The target is UDP-N-acetylglucosamine kinase from Alphaproteobacteria.

Target sequence: MAQLWIVAGPNGAGKSTLVERYNPAEPQSLPVVNPDNIHKLYPERGRVYAGREAILQQENHLSSGTSFIIETTLSGQRELQLVKAARSKGYGINFVYVGLPDPSLSIARIAQRVAAGGHHVPSEDVKRRYPRSLTRLAEFIGVADRVYIFDNSSERSRLLLCRVKGRTRKVASQLPSWLKTAVPRAFQKIDRGMSM

Starting nanobody, numbered sequentially along the chain: QVQLVESGGGLVQAGGSLRLSCAASERRFRYYAMGWFRQAPGKEREFVAAISWNGGSTDYADSVKGRFTISRDNNKNTISLQMNSLKPEDTAVYYCAAGLLSRPSPLPSDYPHWGQGTQVTVSS

Predicted complex (target, then binder):
């Protein structure tokens, strides 16, 4: 069964680091579609080109039945359209959200990344995208087969919540306010009984 | 950064064959479409062949169709160019190239990563 992995979160949250850590090396590696990587390699072509190229790569993976990973800020509508297309082709849907407490931390990490030669994102785009990604988080919790939500505000990622096929399996003892606000309370409770 | 190293060039008689190889040092070799380009002295670099990230799609210059075959081995992080029925006009330095593309491309500007090249000489 082919798998779509959606790794989402604000710019600078650590999505690519998490993907690098958990995506195995060749030959088992999953291809990763990330418009920021395309833009980095082709900066003169602009972000519209990078976005269009990312869509073409997603379409190629779906048509070939290939499992793949996308990295996204989850700030637009295209990810729900991708989920619909993937499900119509029999894909399992896996959703990973990497959260930060506010856009200031995202902006600070982007500045460090740019100083090290990395990709720049304007602060106004970060501020605009941050609340949109949290709105979309709530939508994706309901549609994915597996959900993993991380807090990446410190040096180590911390798993906050895990859901599998409609059942909350793990909830951290202390949830940050951005998660409690963004996610309906029904999803924040562990299934009573033997499930943990 | 992607590091590309070509090998397999040399001197061959017209009508003969050579197999070029390109080794990539990149951990995520499967993300990349790959191409072969060539440049003869005093000429511009020209497209030879390209292959998609998974090998499912290929493209060839008209001048090499039916004679050259591009392939890839993602387990060994290599691409190859099998060159048959070689002609003196195939004489050139052959370059391996990599780009983060949805499809094979004949345009050199689509490839940010290049090898140093390997010489192929076809004698009459």
């Amino acid at each position: 069964m082919a798998q779509l992995w959606i790794v989402a979160g604000p710019n600078g949250a650590g999505k690519s680091t998490l993907v690098e850590r958990y995506n195995p090396a060749e030959p088992q590696s999953l291809p990763v579609v990330n418009p920021d990587n395309i833009h980095k390699l082709y900066p003169e072509r602009g972000r519209v080109y990078a976005g269009r190229e990312a869509i073409l790569q997603q379409e190629n993976h779906l048509s070939s039945g290939t499992s793949f990973i996308i990295e996204t800020t989850l700030s637009g509508q295209r990810e729900l359209q991708l989920v619909k297309a993937a499900r119509s082709k029999g894909y399992g849907i896996n959703f990973v959200y990497v959260g930060l407490p506010d856009p200031s931390l995202s902006i600070a990490r982007i500045a460090q990344r740019v100083a090290a030669g990395g990709h720049h994102v304007p602060s106004e785009d970060v501020k605009r995208r941050y609340p949109r990604s949290l709105t979309r988080l709530a939508e994706f919790i309901g549609v994915a087969d597996r959900v993993y939500i991380f807090d990446n505000s410190s040096e180590r990622s911390r798993l906050l919540l895990c859901r599998v096929k409609g059942r909350t399996r793990k909830v951290a003892s202390q949830l940050p306010s951005w998660l409690k606000t963004a996610v309906p309370r029904a999803f924040q409770k562990i299934d009573r009984g033997m499930s943990m | 950064q992607v590091q590309l190293v070509e090998s397999g060039g040399g001197l061959v008689q017209a009508g003969g064959s050579l197999r070029l190889s390109c080794a990539a040092s990149e951990r995520r070799f499967r993300y990349y479409a790959m191409g072969w380009f060539r440049q003869a002295p005093g000429k511009e670099r020209e497209f030879v062949a390209a292959i998609s990230w998974n090998g499912g799609s290929t493209d060839y210059a008209d001048s090499v169709k039916g004679r050259f075959t591009i392939s890839r081995d993602n387990n060994k992080n290599t691409i190859s160019l099998q060159m048959n029925s070689l002609k003196p006009e195939d004489t050139a330095v052959y370059y391996c190239a990599a780009g983060l593309l949805s499809r094979p491309s004949p345009l050199p500007s689509d490839y940010p990563h290049w090898g140093q090249g390997t010489q192929v000489t076809v004698s009459s």

All structures and binding effects here are computed, and only experiments could confirm them.

The first trial puts asparagine in place of the binder's Ser102 and glycine in place of Asp110, both in CDR3. Ser102 hydrogen-bonds to target Glu53 and Asn60 and rests against Leu56 and Gln57, while Asp110 bonds to target Tyr42 and forms a salt bridge with Arg45. The modelled interaction gets much weaker, leaving no reliable pose. Glycine cannot keep the salt bridge, and asparagine may crowd the serine's site.

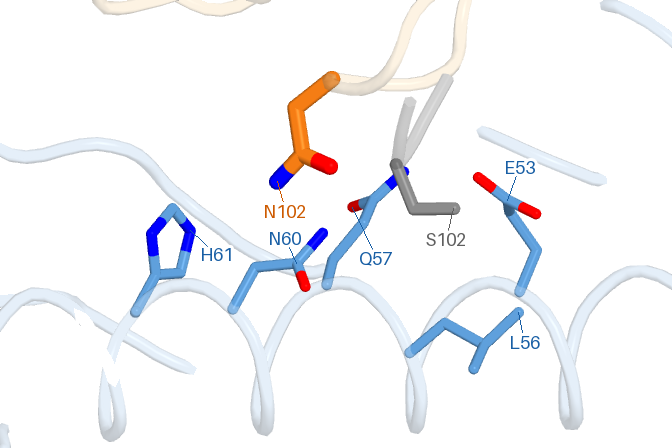
Asparagine (orange) replacing Ser102 (gray), overlaid on the earlier pose near target Glu53, Gln57 and Asn60 (blue). Here and below, any dashes link polar atoms that lie close in one sampled model; some don't hold up in repeat predictions, and the text doesn't count them.

Next come tyrosine in place of the binder's Leu100 and glutamate in place of Ser109. Leu100 packs against target Asn37, Ile38 and Leu41, and Ser109 bonds through its backbone to target Arg45. The pair is predicted to weaken binding greatly. No dependable pose emerges, possibly because tyrosine is too large for the leucine's place.

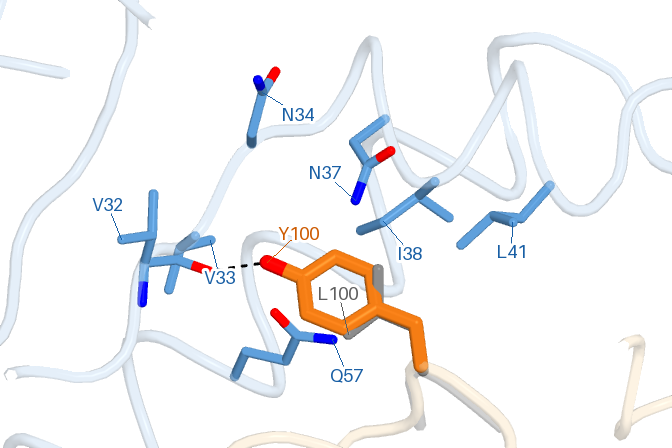
Tyrosine replacing Leu100, near target Asn37, Ile38 and Leu41.

The third trial places histidine at the binder's Tyr31, threonine at Leu101 and alanine at Ser109. Tyr31, in CDR1, bonds to the backbone of target Leu30 and lies against Pro31 and Val32. Leu101 only grazes the target, and Ser109 holds target Arg45. Predicted binding falls sharply. With the pose uncertain, no single substitution can be blamed.

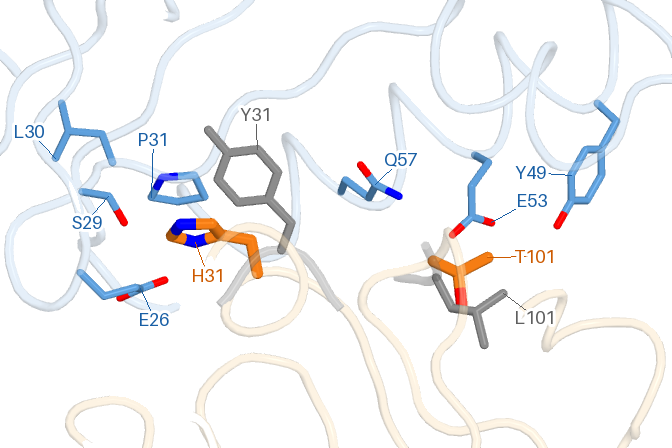
Histidine at 31 and threonine at 101, overlaid near target Leu30, Pro31, Tyr49 and Glu53.

Alanine in place of the binder's Leu100, which packs on target Ile38 and its neighbours, is then paired with glutamate in place of Ser109, beside target Arg45. The modelled interaction gets weaker. Both positions keep their backbone bonds and Ala100 adds one to target Gln57, but the leucine's packing is gone, a likely cost. Since the second trial also contains Glu109, alanine appears better tolerated than tyrosine at 100.

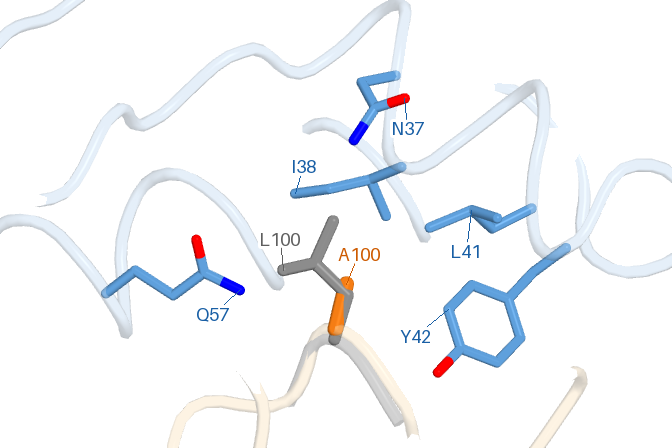
Alanine replacing Leu100, near target Ile38, Leu41 and Gln57.

The fifth trial introduces isoleucine at the binder's Arg27 and Tyr31, and glutamine at the lightly engaged Leu101. Arg27 forms a salt bridge with target Glu20, and Tyr31 contacts target Leu30 through Val32. Together the substitutions are predicted to weaken binding. Ile27 merely brushes target Glu26, Ile31 keeps only target Pro31, and Gln101 bonds to target Tyr42. The lost CDR1 contacts may outweigh the gains.

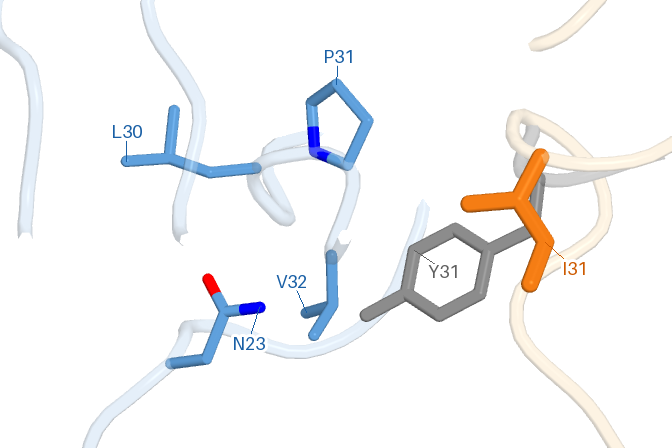
Isoleucine replacing Tyr31, near target Leu30, Pro31 and Val32.

Serine in place of the binder's Tyr31, on that same target loop, now accompanies lysine in place of Leu107, which has no lasting contact. Predicted binding is essentially unchanged, and the starting nanobody remains the working design. Ser31 bonds to the backbone of target Val32, binder Arg28 settles against that valine, and Lys107 stays unengaged. New contacts seem able to compensate for the aromatic ring.

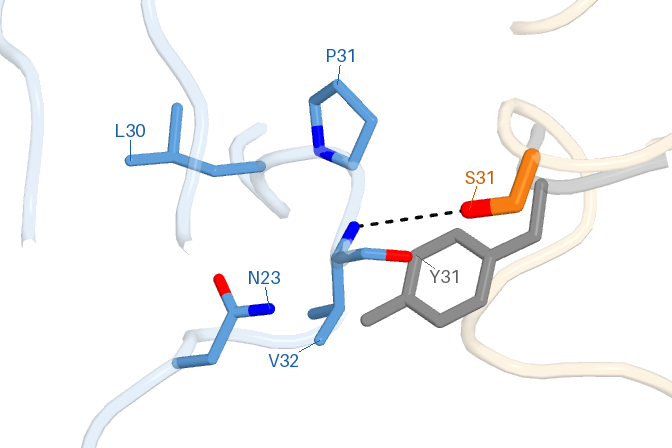
Serine replacing Tyr31, near target Leu30, Pro31 and Val32.

The seventh trial puts asparagine in place of the binder's Leu101, which skims the target, and aspartate in place of Ser102, which bonds to target Glu53 and Asn60. This is predicted to weaken binding severely. No pose can be trusted, but repulsion between the aspartate and target Glu53 is a plausible contributor.

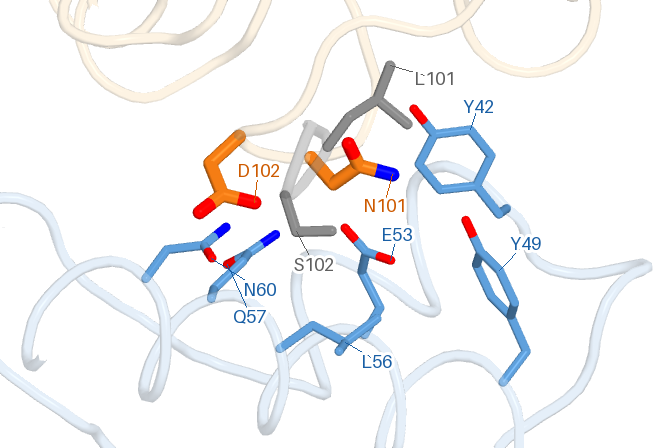
Asparagine at 101 and aspartate at 102, overlaid near target Tyr49, Glu53 and Asn60.

Methionine then replaces the binder's Phe29, which brushes target Glu26, and phenylalanine replaces Leu100, beside target Asn37, Ile38 and Leu41. The modelled interaction weakens. Met29 finds no steady partner. Phe100 packs on target Ile38, Leu41 and Gln57, but binder Pro112 loses its contact with Leu41, suggesting that the ring disturbs neighbouring packing.

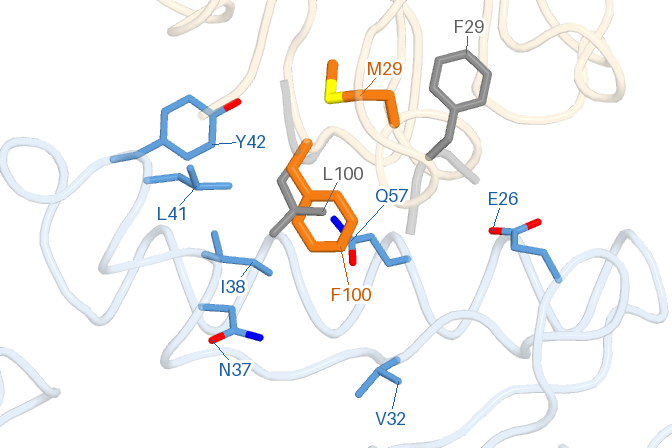
Methionine at 29 and phenylalanine at 100, near target Glu26, Ile38 and Leu41.

The ninth trial combines leucine in place of the binder's Tyr31, against target Pro31 and Val32, with tyrosine in place of Leu100, against target Ile38 and Leu41. A much weaker interaction is predicted, with no settled pose. This echoes the earlier result with Tyr100, although neither trial tests it alone.

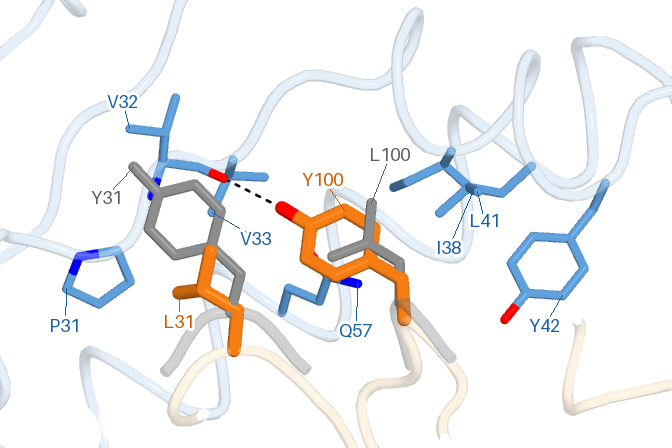
Leucine at 31 and tyrosine at 100, near target Pro31, Val32, Ile38 and Leu41.

Arginine is next placed at both Tyr31 and Ser102 of the binder, which bond respectively to target Leu30 and to target Glu53 and Asn60. Modelled binding drops steeply and the pose becomes unreliable. Although its charge complements Glu53, arginine may be too long for a site where the binder's backbone lies so close to the target helix.

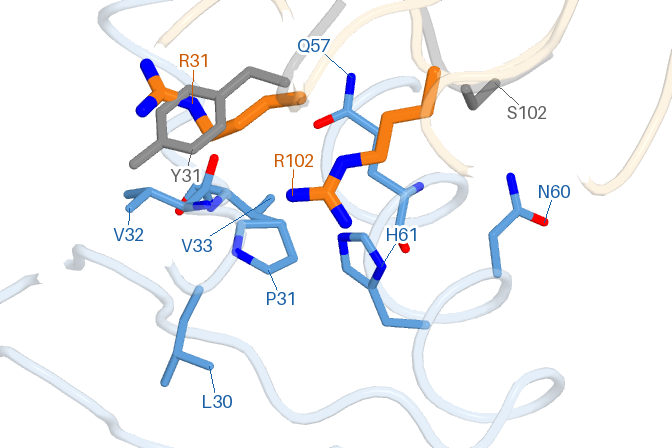
Arginines at 31 and 102, overlaid near target Pro31, Val32, Gln57 and Asn60.

The eleventh trial puts serine in place of both Arg30 and Tyr31 in the binder. Arg30 contacts target Glu26 and the backbone of Pro27, while Tyr31 covers target Leu30 through Val32. The pair is predicted to strengthen binding and enters the working design. The serines bond to the backbones of target Ser29 and Val32, and binder Arg27 and Arg28 gain contacts with the same loop. Small side chains probably let CDR1 fit it more closely. Ser31 brought no gain alongside Lys107, which points to Ser30 or the pairing of serines.

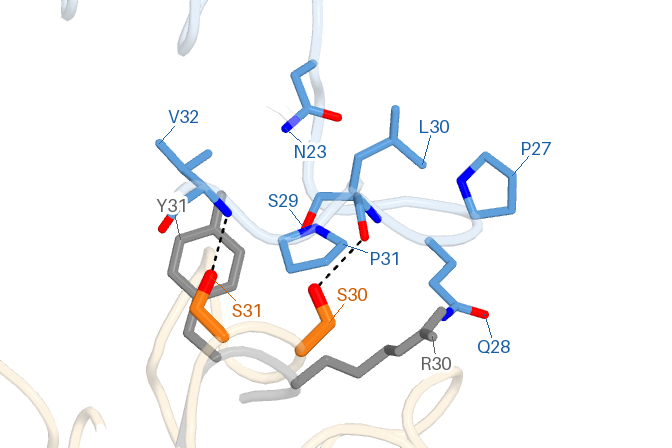
Serines replacing Arg30 and Tyr31, near target Ser29, Pro31 and Val32.

On this new background, tryptophan replaces the binder's Ser30, which bonds to target Ser29, and glutamine replaces Leu101, lightly touching target Tyr42 and its surroundings. The modelled interaction gets far weaker, without a credible pose. Gln101 appeared earlier in a design that kept its pose, so the bulky tryptophan is the likelier cause.

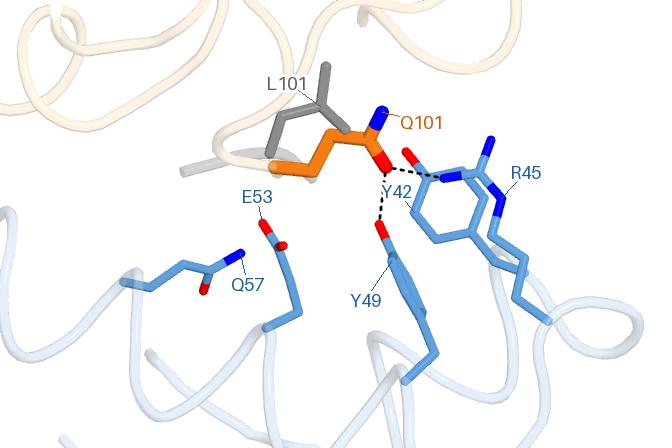
Glutamine replacing Leu101, near target Tyr42, Tyr49 and Glu53.

The thirteenth trial places arginine at the binder's Gly99 and Ser109, and leucine at Asp110. Gly99 grazes target Tyr42, and the other two hold target Arg45. These substitutions are predicted to weaken binding drastically. The pose is undetermined, but removing Arg45's acidic partner while adding positive charge nearby is probably unfavorable.

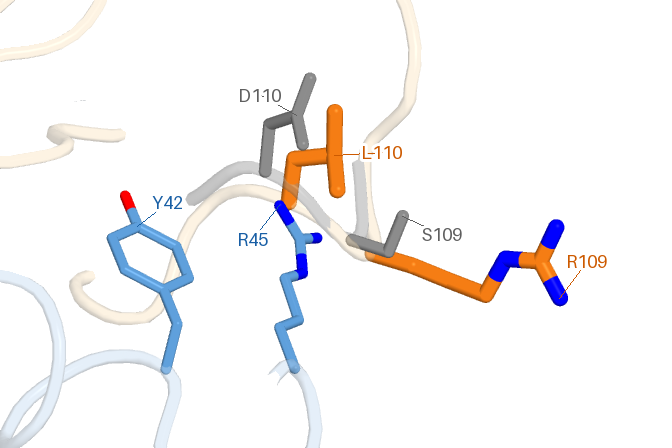
Arginine at 109 and leucine at 110, overlaid near target Tyr42 and Arg45.

Lysine in place of the binder's Ser30, bonded to target Ser29, is then tried with arginine in place of Ser102, bonded to target Glu53 and Asn60. The computed interaction is much weaker and yields no convincing pose. Either long side chain could obstruct the close approach that serine allows.

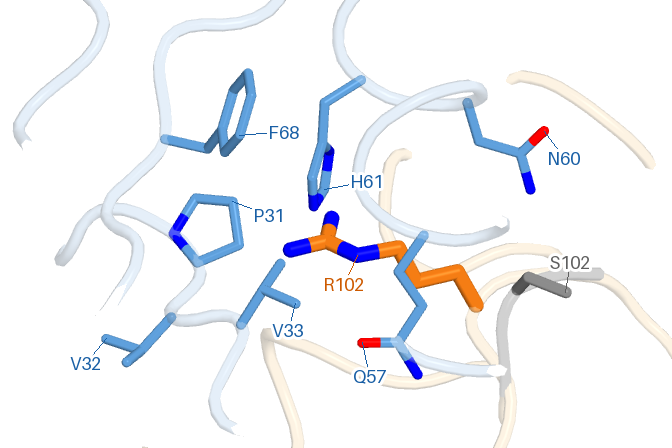
Arginine replacing Ser102, overlaid near target Gln57, Asn60 and His61.

The fifteenth trial puts valine in place of the binder's Ala33, asparagine in place of Ser52 and aspartate in place of Leu100. Of these, only Leu100 has steady contacts, packing on target Asn37 and Leu41 and bonding through its backbone to Tyr42 and Gln57. The modelled interaction gets stronger, and all three join the working design. Asp100 keeps the backbone bonds, touches target Ile38 and adds hydrogen bonds to Asn37 and Gln57. Binder Tyr32 also engages target Asn37 and Leu41, although the salt bridges to target Glu20 are lost. A compact carboxylate plausibly suits these amide neighbours, but Val33 and Asn52 could contribute indirectly.

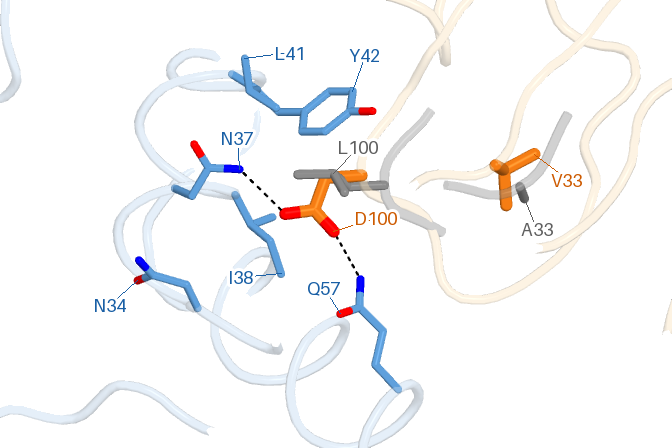
Valine at 33 and aspartate at 100, with target Asn37, Ile38, Tyr42 and Gln57.

Isoleucine then replaces the binder's Arg27, which contacts target Glu20, Asn23, Ala25 and Ser29, and histidine replaces Trp53 in CDR2, which lies against target Pro31 and His61. This is predicted to strengthen binding, and both are kept. Ile27 has no steady partner and His53 retains only target His61, so their own contacts do not explain the gain. The loop may settle differently, since binder Arg28 gains contacts with target Leu30 and Val32, and Ser30 with target Ser29.

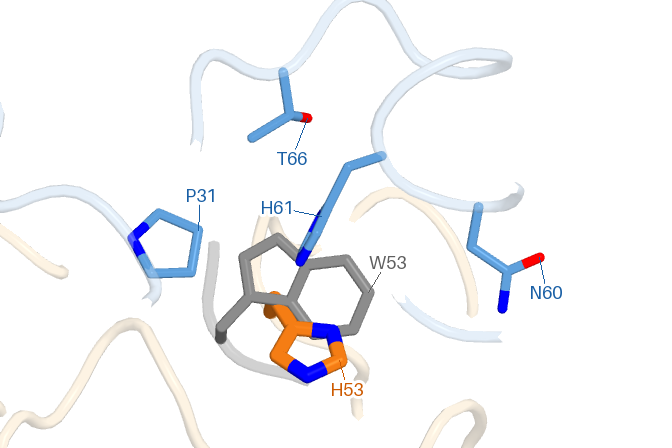
Histidine replacing Trp53, near target Pro31, His61 and Thr66.

That design is the best overall. It carries Ile27, Ser30, Ser31, Val33, Asn52, His53 and Asp100, and is predicted to bind much more strongly than the start, with a confidently modelled interface.

Final sequence: QVQLVESGGGLVQAGGSLRLSCAASEIRFSSYVMGWFRQAPGKEREFVAAINHNGGSTDYADSVKGRFTISRDNNKNTISLQMNSLKPEDTAVYYCAAGDLSRPSPLPSDYPHWGQGTQVTVSS

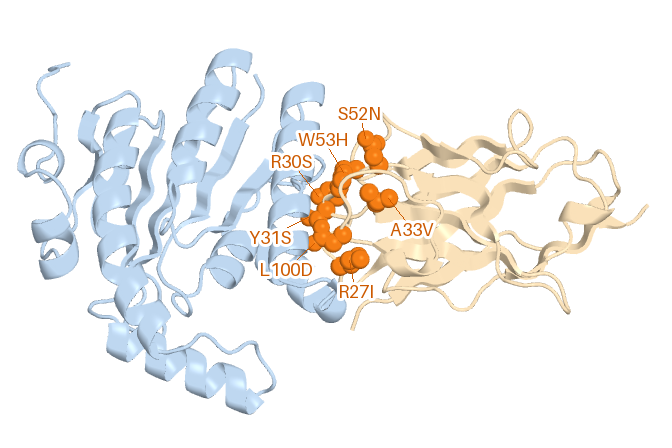
The final complex, with the target pale blue, the binder pale orange and the substituted side chains as orange spheres.

Against this target, the predictions favor compact polar side chains that leave room for backbone hydrogen bonds. In CDR3, they favor serine at 102 against target Glu53 and Asn60, aspartate at 110 opposite target Arg45, and aspartate at 100 beside target Gln57, with binder Pro112 resting on target Leu41 and Tyr42. In CDR1, they favor serines at 30 and 31 along the target backbone from Ser29 to Val32, with binder Arg28 reaching target Glu20 and Asn23. In CDR2, His53 and Asn54 meet target His61 and Thr66.

The predictions disfavor aromatic rings at binder position 100, bulky residues at 30, larger or charged residues at 102, and loss of the acid at 110. Because every trial changes several residues, these preferences are inferred from combinations.